Fitting a nanobody to a MarR family protein

How can a few loops grip a surface that offers little to hydrogen-bond with? The site on this MarR family protein is mostly helical and rich in leucine, methionine and alanine, with scattered aromatic and polar groups. Burying nonpolar side chains frees ordered water, but pays off only when the opposing shapes fit.

The target sequence is: MIAQSEGLPRIAGRVLAMLLYDGERVSFGQLAEALQVSRGSVSSSVRMLESQQLIKRVAIAGDRQDYFQMVDDAFANMVEAAVTRARRAAADIEESLHGIPASEQGPRDRVAGYAAYYRAMGDGLDATAKTLRKS

The starting nanobody, 119 residues long, is: QVKLQESGGGLVQPGESLTLSCAVSVRLFILFSVGWYRQAPGKQREMVASITIGGITNYLDSVKGRFTVSRDNTKNTVKLQMNSLKPEDTAIYYCNASLNLQFLEGNYWGQGTQVTVSS

Predicted structure:
Amino acid sequence: MIAQSEGLPRIAGRVLAMLLYDGERVSFGQLAEALQVSRGSVSSSVRMLESQQLIKRVAIAGDRQDYFQMVDDAFANMVEAAVTRARRAAADIEESLHGIPASEQGPRDRVAGYAAYYRAMGDGLDATAKTLRKS
Amino acid sequence: QVKLQESGGGLVQPGESLTLSCAVSVRLFILFSVGWYRQAPGKQREMVASITIGGITNYLDSVKGRFTVSRDNTKNTVKLQMNSLKPEDTAIYYCNASLNLQFLEGNYWGQGTQVTVSS
């Protein structure tokens, strides 16, 4: 059973999910109503997402309410961050090989395997990001 | 709403093949890690095959060389080609799709499809 209380990052995730699954543009009021959270929580969540370049405000003529939509490259940006993390992990693991004596072949092979896994992950994620940007 | 629909299960004899297919109803399917799990009566659910968001495939040791997982990001489908089936492969097979990006988390399951390999 998922916990009933929600912190700010989880509410922000629900905002993104709503924009991803349910519509192109969503007003502030629609977010508060659909998510059943306070308007203050919606406000904080959208500011967090805006600051990370995942959503943007848009105006609709004749409507003074703020609307929000996904930034065009939001998901590519998120995947590129994952590329950076995977490649950093690989590099850190590769550096740790210098601390394992050459006589410890089993441990060295296992560590090298972990590094190779993260390298492959980074390369695959990079290809995914490039696909998302072409869309 | 993320929805997963499996198909392709059935009754077969040992040594035969089946192809399971899963249609995943979601925008930006490419963002999901996808795969297949199975559960035999009285046993715990176990991962059979998966494809990460970055395209890395993983297999349960007992199915390596016999099963192949694939995905089609244009049709939003995941397939499991099962060759050289054995009675031990008898189980309900579940399609899984998961999302774990900053702010976005989800873990979604289909209803399952029965695969029975006669003994």

Residues are numbered sequentially along each chain, without an antibody numbering scheme. Every structure here is modelled, and every verdict on binding is computed rather than measured.

At the outset, the binder's CDR1 lies against target L20, F75, T128, T131 and L132, while CDR2 meets the helix running from Y117 to T128. CDR3 covers a patch that includes target L16, M48, L49 and M78. Each round mutates the current lead, initially the starting nanobody, and is judged against it.

Round 1. The mutation is I53→S in CDR2, where the isoleucine packs against target L125 and its backbone hydrogen-bonds to T128. Predicted binding is reduced, and the lead stays. The variant cannot be placed reliably on the target. Serine retains the backbone groups, so the likely cost is the lost nonpolar contact with L125, which may also steady that hydrogen bond.

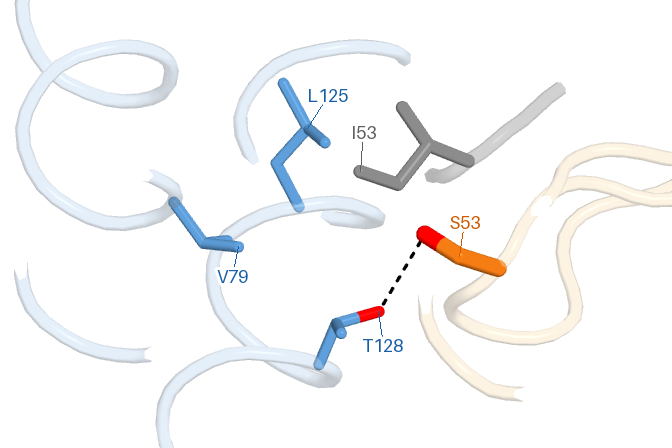
I53→S near target V79, L125 and T128, with the old side chain gray, the new one orange and target residues blue. Each close-up shows one of several predicted models, with close polar atoms joined by dashes; the description keeps to bonds found in a majority of the models.

Round 2. I53→V is paired with G54→Y. The isoleucine rests on target L125, and the glycine only grazes G124, L125 and T128. This variant is predicted to bind worse and is dropped. Its pose is uncertain. Valine may fall short of L125, or tyrosine may crowd the helix, and the pair cannot tell us which.

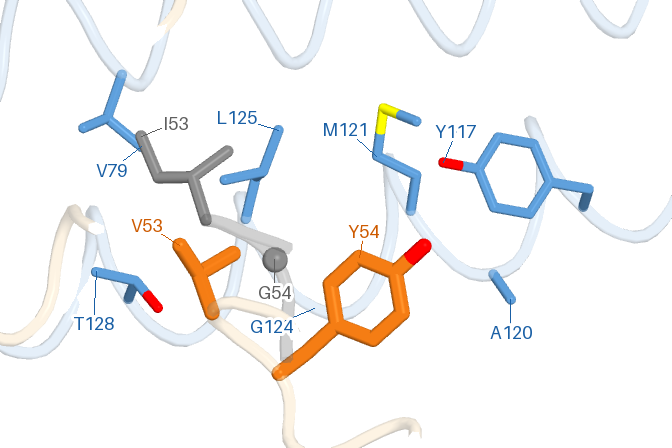
I53→V and G54→Y beside target M121, G124, L125 and T128.

Round 3. I56→W changes a CDR2 residue packed against target Y117, A120 and M121, while Y108→I changes a CDR3 residue that just brushes Y21. Predicted binding is reduced, so neither is kept. No dependable pose emerges. A broad indole may not fit where isoleucine sits, although the other mutation could contribute.

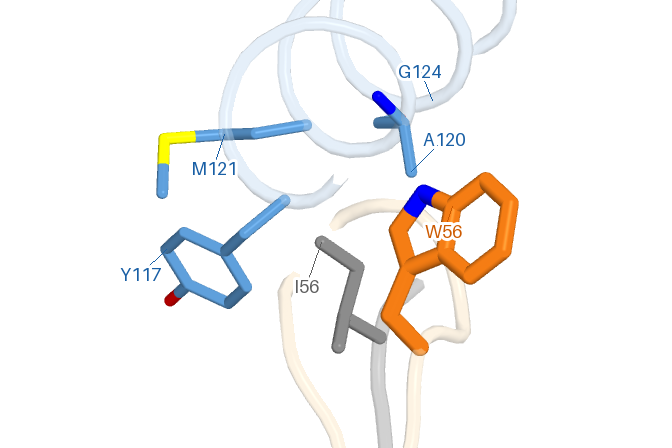
I56→W, laid onto the earlier design's pose, with target Y117, A120, M121 and G124.

Round 4. R27→F comes with F103→D. In CDR1, R27 hydrogen-bonds to the backbone of target L20. In CDR3, F103 sits in a pocket of target P9, A12, L16, M48, L49, Q52 and L54. The pair is predicted to bind far worse and is discarded, with no trustworthy pose. Aspartate is the stronger suspect, since burying a charge in a mostly nonpolar pocket strips away its water with little compensation.

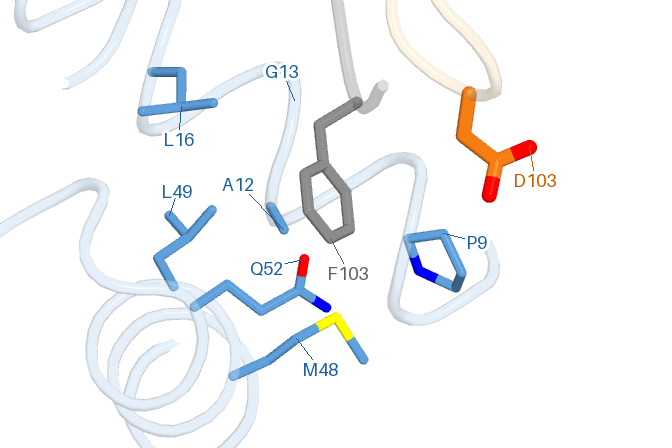
F103→D, laid onto the earlier design's pose, among target P9, A12, L16, M48, L49 and Q52.

Round 5. R27→M replaces the arginine bonded to target L20, and L104→W replaces a CDR3 leucine touching L16, A17, F75 and M78. Predicted binding is reduced, and the lead is retained. The model cannot settle on a placement. Tryptophan may overfill the leucine's space, and methionine cannot make the arginine's hydrogen bond, but their effects are not separated.

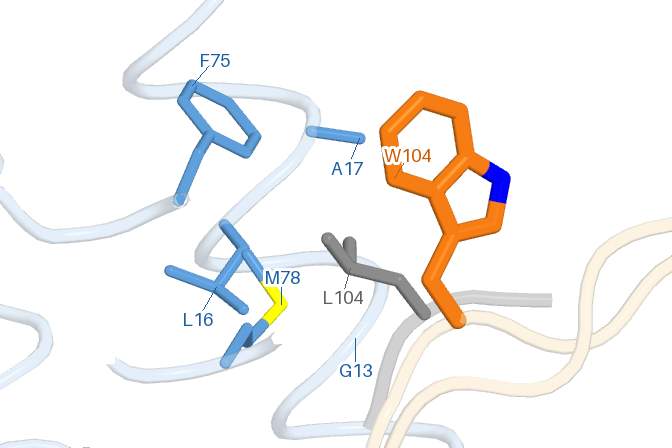
L104→W among target G13, L16, A17, F75 and M78.

Round 6. The mutations are R27→W, again at the hydrogen bond to target L20, and G106→L, at a CDR3 position with no steady contact. Predicted binding is improved, and both enter the current lead. W27 packs against target L20 and F75, L106 skims M1 and I2, and the binder's L104 loses its contact with L16. Broad nonpolar packing plausibly outweighs the lost hydrogen bond, though the gain belongs to the pair. The earlier losses with F27 and M27 may reflect their accompanying mutations.

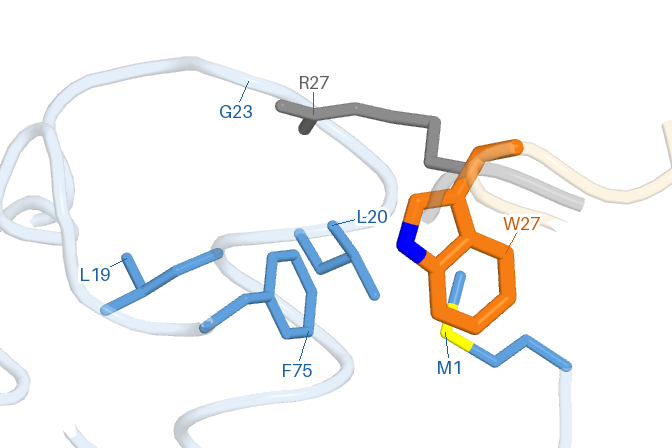
R27→W beside target L19, L20 and F75.

Round 7. G54→N alters the glycine lightly touching target G124 and L125. F103→I alters the ring that now contacts A12, M48, L49, Q52 and L54. Predicted binding is sharply reduced, and the variant, whose pose is unreliable, is set aside. Isoleucine is nonpolar but shorter and branched near the backbone, so it may fill the pocket poorly. Asparagine may also disturb the CDR2 turn.

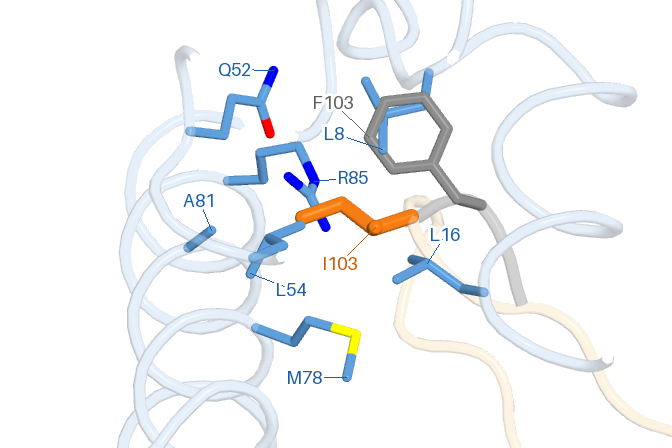
F103→I with target L16, Q52, L54 and M78.

Round 8. G54→I, next to target G124 and L125, is combined with Q102→E, where the binder's glutamine hydrogen-bonds to target R85. The design is predicted to bind worse and is not kept. E102 forms a salt bridge with R85, I54 packs on M121 and G124, and the binder's F103 and L104 regain P9 and L16, respectively. However, its I56 loses A120 and M121. I54 may be displacing its neighbor, and an exposed salt bridge often earns little because both charges are already well hydrated.

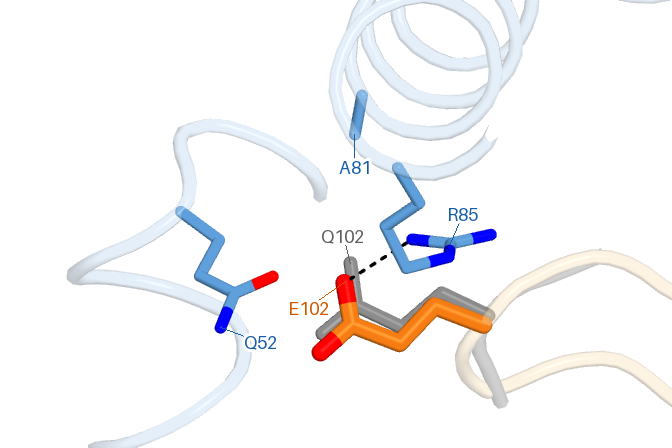
Q102→E near target Q52, A81 and R85.

Round 9. I56→V shortens the side chain on target Y117, A120 and M121, and F103→I again replaces the ring beside M48 and L49. Predicted binding falls steeply, leaving the lead in place. No convincing pose is found. Two large losses now share I103, which points toward that mutation without isolating it.

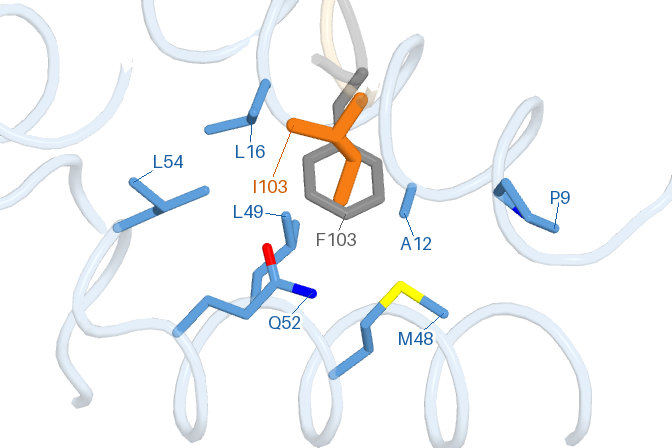
F103→I among target P9, A12, L16, M48, L49, Q52 and L54.

Round 10. I30→V trims a CDR1 residue packed on target T128 and L132, while L106→R changes the leucine skimming M1 and I2. The variant is predicted to bind much worse and is rejected. Its placement is uncertain, so contacts cannot explain the drop. Valine may leave a gap, or arginine may be repelled by nearby target R10 and R14.

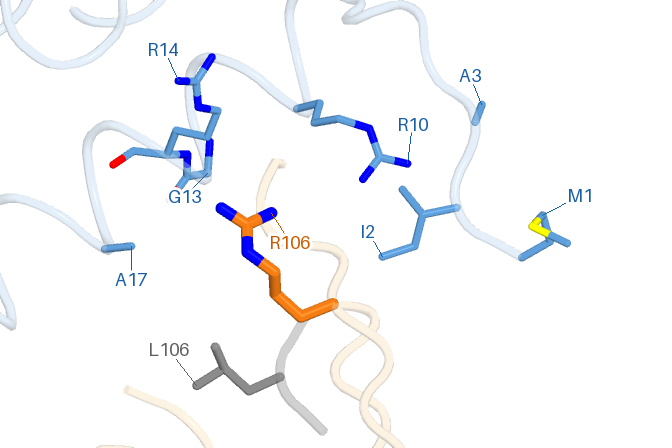
L106→R near target M1, I2, R10 and R14.

Round 11. I56→L swaps isomers against target Y117, A120 and M121, and F103→L puts leucine in the pocket by M48 and L49. Predicted binding is greatly reduced, and neither mutation goes forward. The pose is again doubtful. Both changes preserve nonpolar character, which suggests that shape matters at one or both positions.

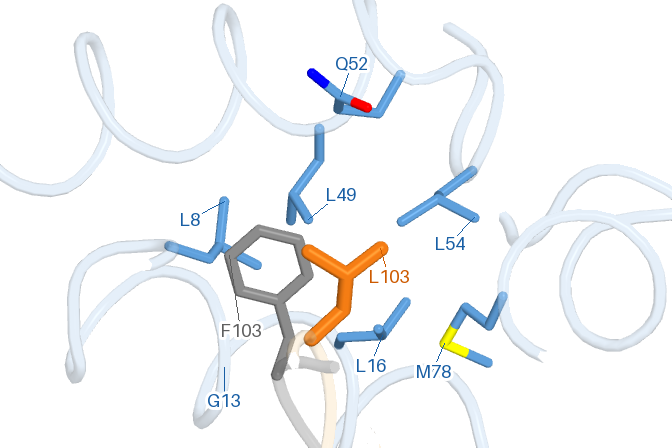
F103→L with target L16, L49, Q52, L54 and M78.

Round 12. T52→L changes a CDR2 threonine that makes no lasting contact with the target. This design is predicted to bind better and becomes the current lead. The binder's L52 lightly touches target Y117 and M121, and its F103 regains P9. As a single mutation, it earns the credit. Such light contact explains the gain only partly, but leucine may extend the nonpolar patch beside the binder's I56 or steady the loop.

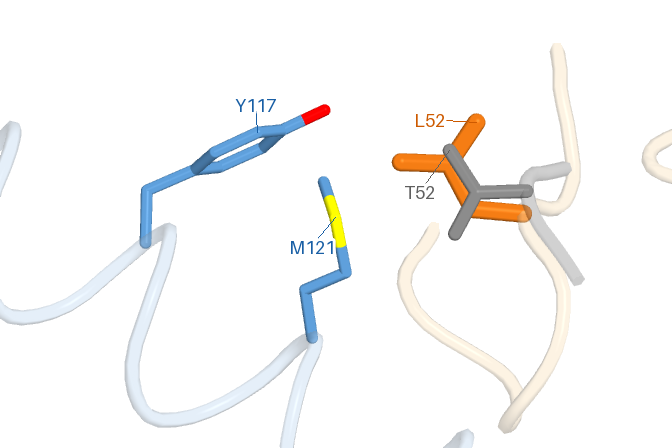
T52→L beside target Y117 and M121.

Round 13. L28→Q replaces a CDR1 leucine on target F75, and F103→S replaces the ring contacting P9, A12, M48, L49, Q52 and L54. Predicted binding is reduced, so the lead stands. Q28 only brushes target L132, and S103 keeps just M48. The binder's W27 gains packing and a backbone hydrogen bond with Y21, and its L104 reaches A12. These additions apparently cannot offset the emptied pocket and lost F75 contact, though they may soften the loss.

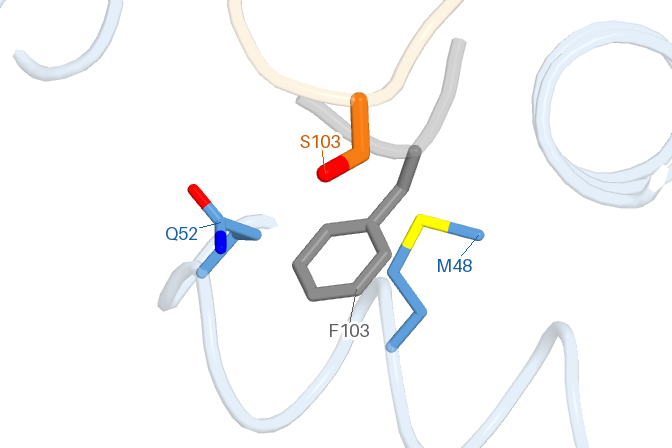
F103→S near target M48 and Q52, with the old binder laid onto the new pose.

Round 14. L31→I changes another CDR1 leucine on target F75, and F103→Y adds a hydroxyl to the ring in the pocket by M48 and L49. Predicted binding is improved, and both are carried forward. I31 packs on target F75 and L132, Y103 keeps the phenylalanine's contacts and adds L16, and the binder's L104 gains A17. Tyrosine preserves the flat ring that the other replacements lacked, which likely suits the pocket, but I31 may supply some or all of the gain.

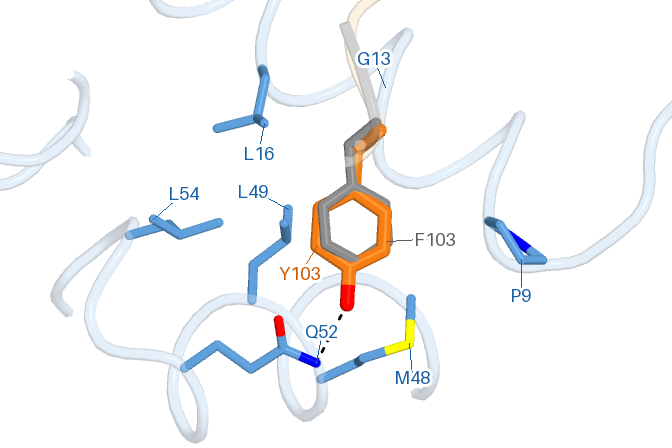
F103→Y among target P9, L16, M48, L49, Q52 and L54.

Round 15. N107→R changes a CDR3 asparagine with no steady target contact. Predicted binding is essentially unchanged, and the lead keeps asparagine. Arginine finds no stable partner either, presumably because this position remains exposed to solvent.

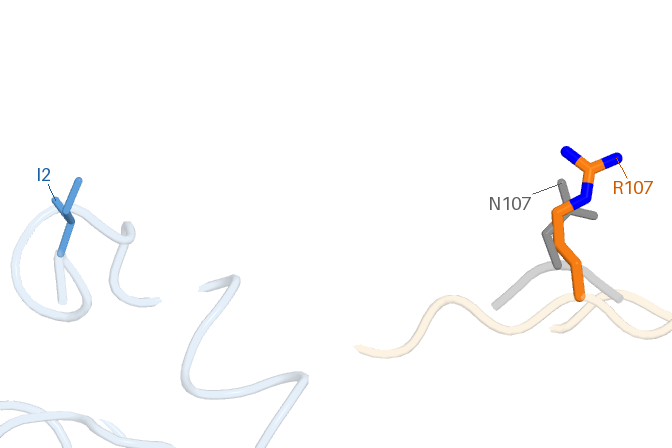
N107→R with target I2.

Round 16. I30→N replaces the isoleucine now packed on target T131 and L132, and Y108→L replaces a tyrosine that no longer touches the target steadily. The pair is predicted to bind far worse and is discarded. N30 holds no contact, the binder's I31 loses L132, and L108 merely grazes M1. A new hydrogen bond between the backbones of binder Y103 and target G13 does not compensate. The likeliest cause is that CDR1 loosens from the target's last helix, though Y108→L may contribute.

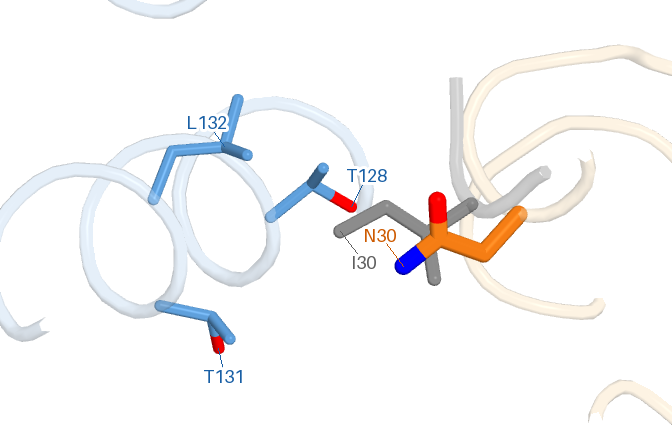
I30→N near target T128, T131 and L132.

The best design is the lead from round 14, carrying R27→W, L31→I, T52→L, F103→Y and G106→L. It is predicted to bind far better than the starting nanobody, with moderate confidence in the modelled interface.

Its sequence is: QVKLQESGGGLVQPGESLTLSCAVSVWLFIIFSVGWYRQAPGKQREMVASILIGGITNYLDSVKGRFTVSRDNTKNTVKLQMNSLKPEDTAIYYCNASLNLQYLELNYWGQGTQVTVSS

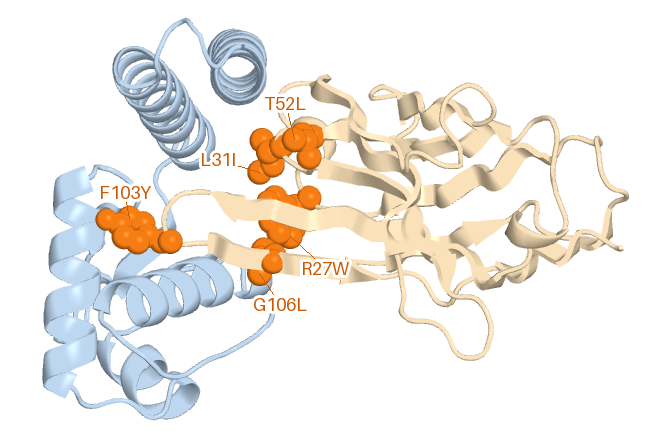
The whole final complex, with the target pale blue, the binder pale orange and side chains that differ from the start as orange spheres.

What does this target want? The predictions favor well-fitted nonpolar side chains on all three loops. In CDR3, they favor an aromatic ring at 103, tyrosine or phenylalanine, in the pocket around target L16, M48 and L49. Beside it, the binder's L101 covers M78 and V79, L104 covers A17, and a neutral Q102 hydrogen-bonds to target Q52. In CDR1, they favor tryptophan at 27 against target L20 and F75, with L28, I30 and I31 spanning F75, T131 and L132. In CDR2, they favor leucine at 52, glycine at 54, and isoleucines at 53 and 56 along the helix from target Y117 to T128.

The predictions argue against serine at 53 and, less directly because these mutations came in pairs, against non-aromatic residues at 103, polar residues at 28 or 30, tryptophan at 104, arginine at 106, and reshaping 30, 54 or 56. An added salt bridge or hydrogen bond is not expected to repay lost packing on this surface.